# Side-chain replacements in a minibinder against a bacterial DUF2188 protein

The surface that the binder covers on its target, a bacterial DUF2188 domain-containing protein, is formed by one helix and the strands beside it. Leucine and isoleucine side chains make a hydrophobic patch between them. A tyrosine lies near the beginning of the helix, while arginines and lysine give the far end of the site a positive charge.

Target sequence: MEDKMPYKEYHLTINKQGCKVKKANAQKAVKVFSTKYSALQYARKLAKNQKAELVIHSSDGKIQDKRSFGNDPCPPKDKR

Starting binder, 77 residues: SLSVREQAEIFFSAFVAAGGSERAYIMLHFDIVALFERNGISERVSERFFRSIIAASAGERDAIFDDFLRRVDRALQ

In silico complex, binder last:
């Protein structure tokens, strides 16, 4: 049972074969881009419009950044 | 009370200090776009910069950034 509301999460993958934006758990990319600039621009706008999380993966598959675009973008809190 | 220019310089310095890596490029992109959004500057002002800086060698970065700052200054007039 899910006791939280589903949230939207998009994944941006950056590599030499192209950059892909996918909805979480989707098999097919929402859109494919030839440049990092276009992909980052699209992914940011999409996540902002959808009030979603954006997860960015480096070319080696590691997560480089995670940003929330809800009502208030949540800044990283790695110290208090 | 840092100006738009001063904030952009800080973000760029961090990018250079990280060796212009892919990770640093992504951070630079989002920091600059957020800065522009806060200040009502069209994101297209940064397009040429981002397309140029991703392919730039270390020796080319300062000139590309200087061109970008001129465009930012013009956008703020």
């Amino acid at each position: 049972m899910e006791d939280k509301m589903p949230y939207k999460e998009y994944h941006l993958t950056i590599n030499k074969q192209g950059c892909k934006v996918k909805k979480a758990n989707a098999q097919k990319a929402v859109k494919v881009f030839s440049t990092k600039y276009s992909a980052l621009q699209y992914a940011r706008k999409l996540a902002k419009n959808q009030k979603a999380e954006l997860v960015i993966h480096s070319s080696d598959g590691k997560i480089q950044d995670k940003r929330s675009f809800g009502n208030d973008p949540c800044p990283p809190k790695d110290k208090r | 009370s840092l100006s738009v220019r001063e904030q952009a310089e800080i973000f760029f310095s961090a990018f250079v200090a990280a060796g212009g890596s892919e990770r640093a490029y992504i951070m630079l992109h989002f920091d600059i776009v957020a800065l522009f959004e806060r200040n009502g500057i069209s994101e297209r002002v940064s397009e040429r910069f981002f397309r140029s800086i991703i392919a730039a060698s270390a020796g080319e970065r300062d000139a590309i950034f200087d061109d970008f700052l001129r465009r930012v200054d013009r956008a703020l007039q």

In the starting design, binder helix 2 lies across the patch formed by target I14, L40 and I56 and reaches toward target R44, K48 and R67. Binder helix 3 covers target K36 and Y37. All structures and effects described here come from computational prediction rather than measurement, and real binding may differ.

Each mutant is made from the reference, meaning the best design so far, and is compared with it. The starting design is the first reference.

## I26K

The I26K mutant ranks lower than the reference. Binder I26, on helix 2, sits against target I14, L40, I56 and Q64. With lysine in its place, the binder cannot be positioned reliably on the target, so there are no new contacts to interpret. A likely cause is the cost of moving a charged amine out of water and into largely hydrophobic surroundings. The reference keeps I26.

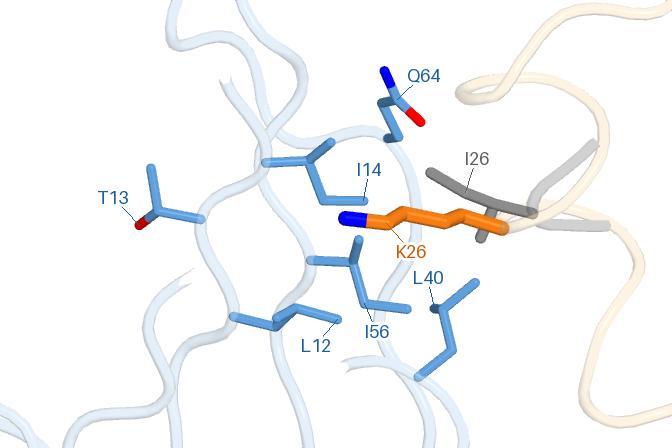
I26K is overlaid on the reference pose near target I14, L40, I56 and Q64, with the old side chain in gray, the new one in orange and target residues in blue. The close-ups each come from a single predicted structure, whose polar contacts are dashed; only those that persist from model to model count as bonds in the text.

## V33E

Replacing binder V33 with glutamate is predicted to diminish binding. The valine, farther along helix 2, rests against target R44. An acid beside an arginine might seem a natural match, yet the mutant yields no trustworthy complex. Valine may be covering the nonpolar stem of the arginine, where a carboxylate would be poorly placed to pair with the charged tip. V33 stays.

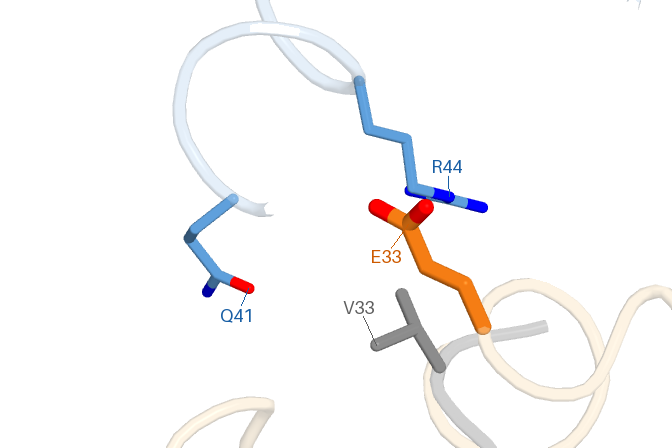
V33E is superimposed on the reference pose beside target Q41 and R44.

## Y25T and F50I

Together, Y25T and F50I are predicted to be harmful. In the reference, binder Y25 on helix 2 touches target L40, and binder F50 on helix 3 meets target Y37. The placement of the mutant is uncertain. Both replacements exchange an aromatic ring for a smaller, β-branched side chain, which could loosen the packing or make the helices less stable. Their effects cannot be separated, and neither is carried forward.

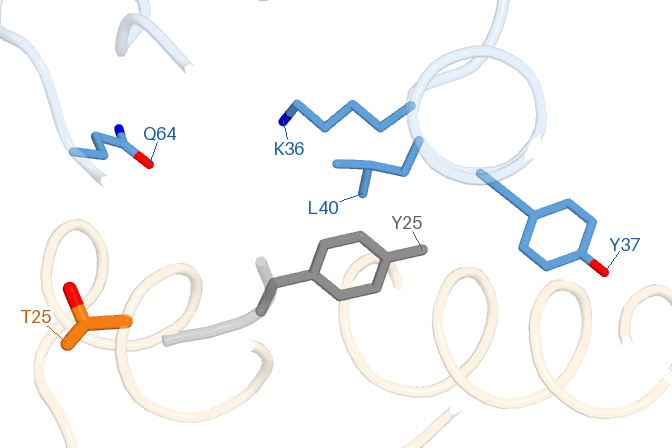
Y25T is laid onto the reference pose among target K36, Y37, L40 and Q64.

## F30E

With F30E, the design ranks lower. The ring of binder F30 extends from helix 2 to target L40 and I56 and also contacts target R44 and R67. No dependable binding arrangement emerges for the glutamate mutant. The arginines could attract an acid, but that probably does not repay the loss of a broad ring over the hydrophobic patch. The reference is unchanged.

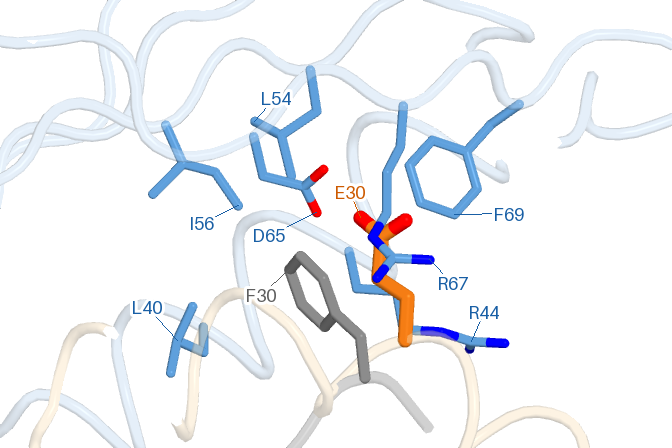
F30E is shown on the reference pose with target residues including L40, R44, I56 and R67.

## I26M

I26M is predicted to diminish binding. Isoleucine's contacts with target I14, L40, I56 and Q64 give way to a complex too uncertain to interpret. Methionine is uncharged, so the charge argument offered for lysine cannot be the whole story at this position. Both side chains are long and flexible, which suggests that the site prefers a compact shape as well as nonpolar chemistry. Isoleucine is retained.

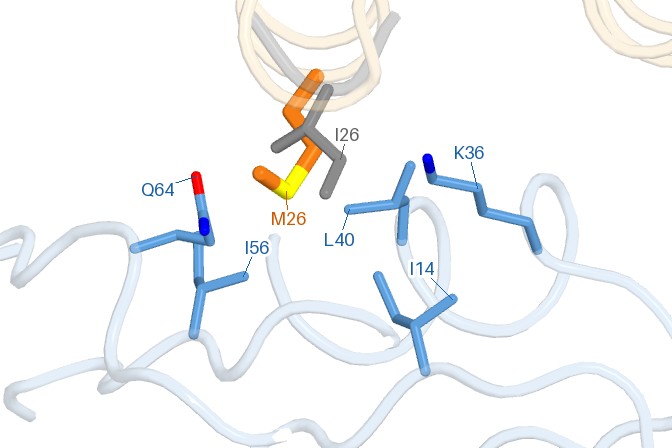
I26M is shown with target I14, K36, L40, I56 and Q64.

## V33W

V33W is predicted to be harmless, ranking about level with the reference. Where valine touches only target R44, tryptophan reaches target L40 and Q41 as well, and binder E43 gains a salt bridge to target R44. The added contacts bring no clear advantage. Taken with V33E, this suggests that the position accepts nonpolar bulk more readily than negative charge. The reference keeps its valine.

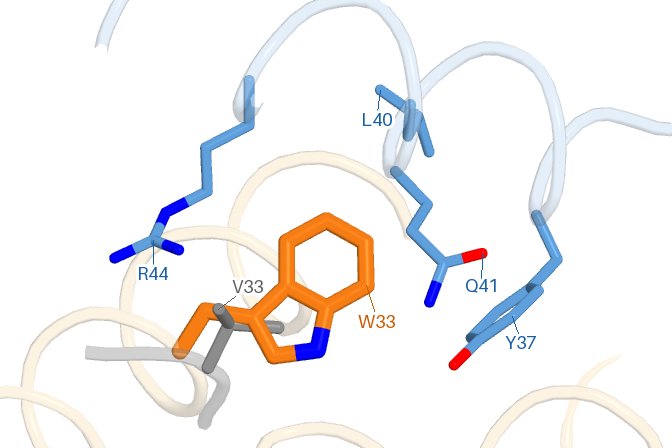
V33W appears beside target Y37, L40, Q41 and R44.

## I26V

The I26V mutant ranks about the same as the reference. Valine, one carbon smaller, still meets target L40 and I56 but no longer reaches target I14 or Q64. Unlike lysine and methionine, it shares isoleucine's compact, β-branched form, so fitting that shape against the middle of the patch may matter more than reaching its edges. The replacement is not adopted.

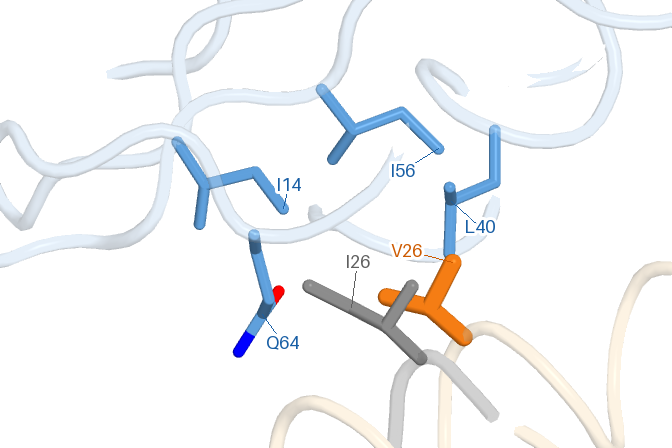
I26V is shown among target I14, L40, I56 and Q64.

## F50L

F50L is predicted to boost binding greatly. Leucine lies against target Y37, just as phenylalanine does. Elsewhere, binder H29 gains a hydrogen bond to target Q41, and binder R23 loses its contact with target Q64. These modest changes do not readily explain so large an effect. Leucine favors helices and may let helix 3 settle more comfortably against the tyrosine. The earlier isoleucine at this position is not a clean comparison, because it comes paired with Y25T. The F50L mutant becomes the reference.

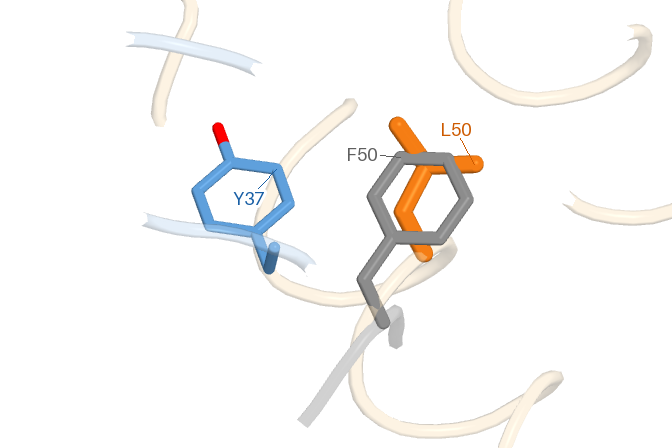
F50L is shown next to target Y37.

## I54E

Adding I54E gives a mutant that ranks higher. Binder I54, on helix 3, contacts only target K36. Glutamate keeps that contact, extends to target T35 and forms hydrogen bonds to the backbone of target K36 and Y37. These residues begin the target helix, where backbone NH groups typically lack partners within the helix, so the carboxylate plausibly acts as a cap. Binder Y25 also comes into contact with target K36, while binder E22 loses its salt bridge to that lysine. I54E joins F50L in the reference.

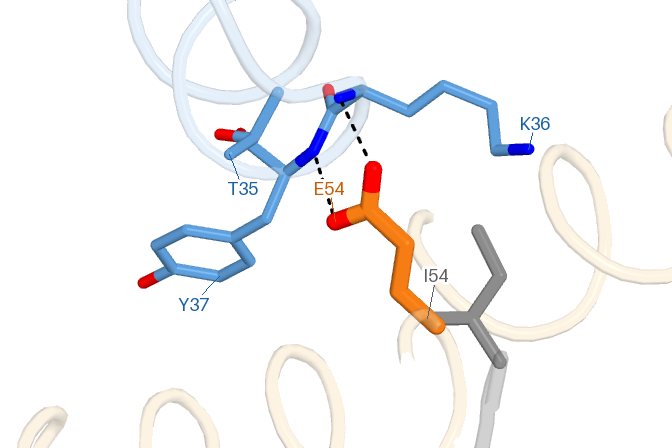
I54E is shown with target T35, K36 and Y37.

## R23L and H29L

The combination of R23L and H29L, both on helix 2, ranks lower. Binder R23 touches target Q64 again in the current reference, and leucine does the same. At binder position 29, leucine preserves the contacts with target Y37 and L40 but loses target Q41, including the hydrogen bond. That missing polar interaction is a reasonable suspect, although an effect of removing the arginine cannot be excluded. Neither replacement is kept.

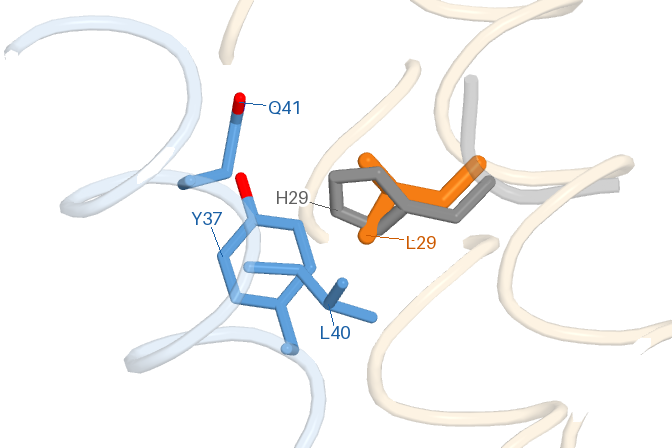
H29L is shown alongside target Y37, L40 and Q41.

## F30W and A34D

As a pair, F30W and A34D are predicted to be helpful. Tryptophan retains phenylalanine's contacts with target L40, R44, I56 and R67, reaches target L54 and forms a hydrogen bond to target D65. Its indole offers both a wider nonpolar face and an NH donor. One turn along helix 2, binder A34 has no consistent partner, whereas aspartate makes salt bridges to target R44 and R67. Each replacement appears to suit its surroundings, but neither is tested alone, so the credit belongs to the pair. Both enter the reference.

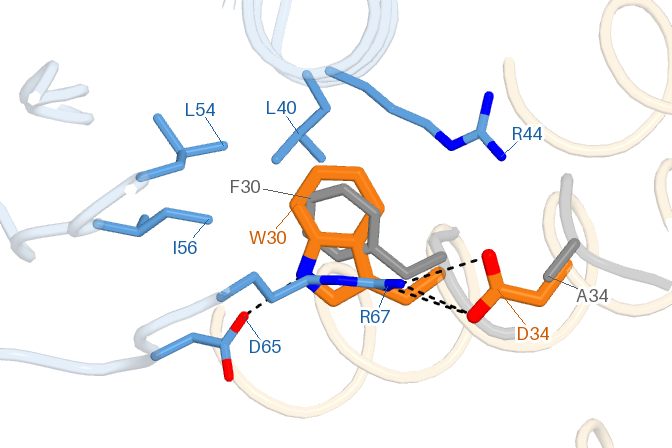
F30W and A34D are shown with target L40, R44, L54, I56, D65 and R67.

## D34L and E37Y

The mutant carrying D34L and E37Y ranks far lower. In the reference, these helix 2 acids face the positive end of the site: binder D34 pairs with target R44 and R67, and binder E37 with target R44 and K48. With both made neutral, the prediction settles on no reliable complex. Lost charge complementarity is the likely reason, though this mutant does not show how much each acid contributes. Both acids stay.

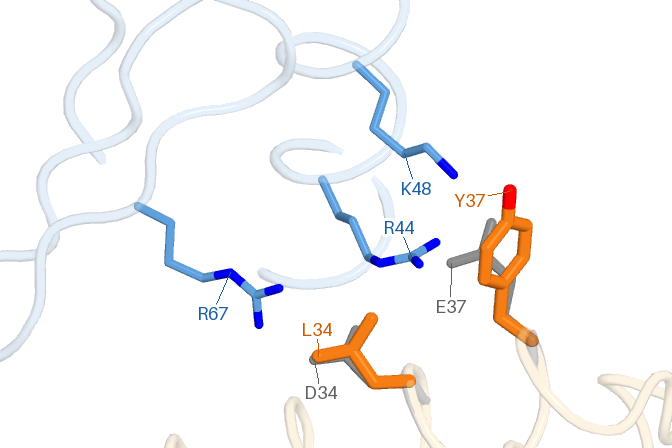
D34L and E37Y are overlaid on the reference pose near target R44, K48 and R67.

## E37A

On its own, E37A is predicted to diminish binding sharply. Alanine gives up the salt bridges to target R44 and K48 and finds no lasting contact in return. Binder M27 also loses touch with target D65, as does binder V33 with target R44. The glutamate may therefore help hold a longer stretch of helix 2 in place. Binder D34 is still present and apparently cannot compensate. E37 remains in the reference.

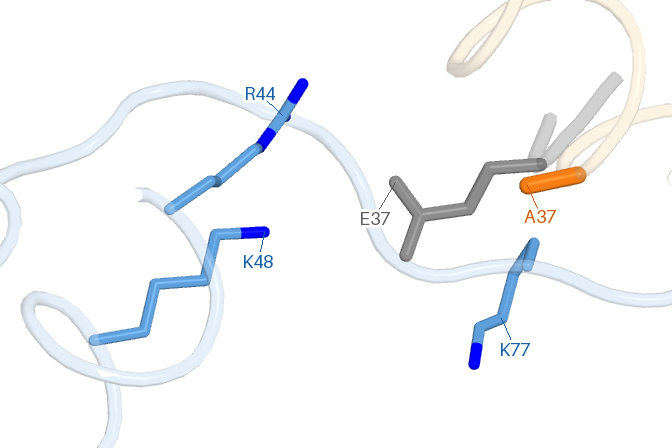
E37A is shown with target R44, K48 and K77.

## E47W

E47W is predicted to be very harmful. Binder E47, on helix 3, leans against target Y37, and tryptophan keeps that contact while adding target Q41. The contacts do not account for the drop. The large ring might crowd its neighbors, or the lost negative charge might matter near this basic surface. The replacement is set aside.

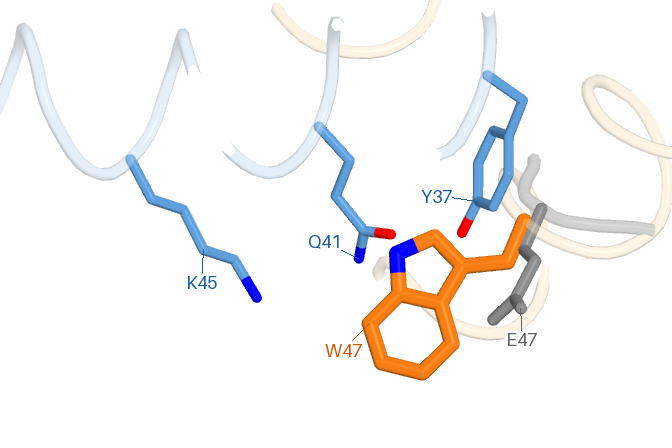
E47W appears near target Y37, Q41 and K45.

## E54W

With E54W, the design ranks much lower. In the current reference, binder E54 touches target T35 and K36, hydrogen bonds to the backbone of target K36 and Y37, and also forms a salt bridge with that lysine. Tryptophan retains only a packing contact with target K36.

Contacts shift on helix 2 as well. Binder E22 leaves target I14 and gains hydrogen bonds to target S59, while binder R23 loses a hydrogen bond to the backbone of target Q64 and binder I26 loses contact with the same glutamine. Neither tryptophan nor the original isoleucine has a side chain that can cap backbone NH groups, which supports the proposed role for glutamate. E54 is kept.

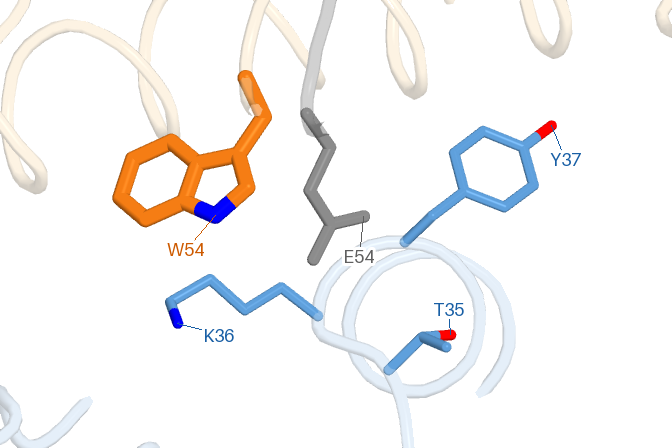
E54W is shown beside target T35, K36 and Y37.

## M27R and H29F

M27R with H29F leaves the ranking essentially unchanged. Binder M27 touches target D65, but arginine finds no stable partner there despite its opposite charge. Phenylalanine at binder position 29 loses the hydrogen bond to target Q41, yet still contacts target Y37, L40 and Q41 and adds R44. Binder W30 gains a contact with target F69 and binder E43 a salt bridge to target R44, while binder R23 loses its hydrogen bond to the backbone of target Q64.

Gains and losses may cancel here. Compared with the mutant containing H29L, this result hints that a ring reaching target Q41 could matter more than the hydrogen bond itself, although both mutants carry a second replacement. The reference stands.

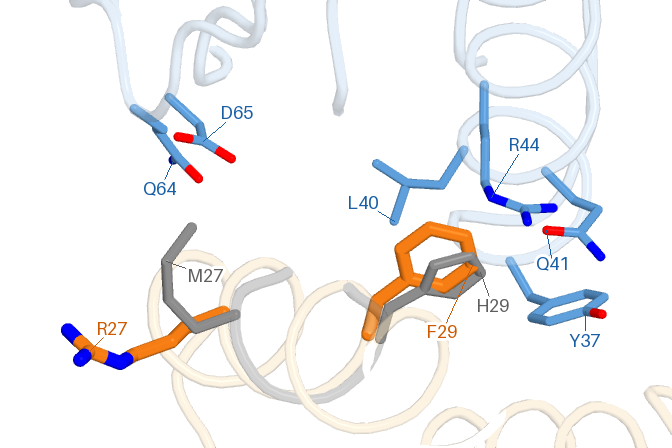
M27R and H29F are shown with target Y37, L40, Q41, R44, Q64 and D65.

## The final design

The best design of the series carries F30W, A34D, F50L and I54E. It ranks far higher than the starting design, and its interface is predicted with confidence.

Final sequence: SLSVREQAEIFFSAFVAAGGSERAYIMLHWDIVDLFERNGISERVSERFLRSIEAASAGERDAIFDDFLRRVDRALQ

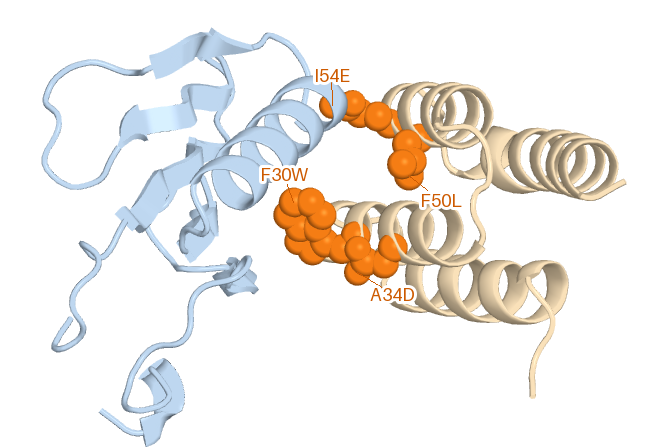
The whole final complex is shown with the target in pale blue, the binder in pale orange and the side chains that differ from the start as orange spheres.

## What this target wants from a binder

Over the hydrophobic patch around target L40 and I56, the predictions favor a compact, branched side chain at binder position 26, either isoleucine or valine, and an aromatic ring at position 30. Tryptophan there, together with aspartate at position 34, is the best combination examined. Against target Y37, they strongly prefer leucine to phenylalanine at binder position 50. Binder position 33 accepts valine or tryptophan, and position 29 accepts histidine or, at least alongside M27R, phenylalanine.

At both ends of the site, the predictions favor well-placed acids. Binder E37 and D34 meet the cluster of target R44, K48 and R67, with the clearest evidence for E37, and binder E54 engages the backbone at the start of the target helix.

The changes predicted to be harmful include removing the glutamate at binder position 37 or 54, placing an acid at 30 or 33, using a long, flexible side chain at 26 and introducing tryptophan at 47. The pairs Y25T with F50I and R23L with H29L are also disfavored. Extra contacts alone are a poor guide on this surface, where the predictions favor side chains that match the local shape and charge.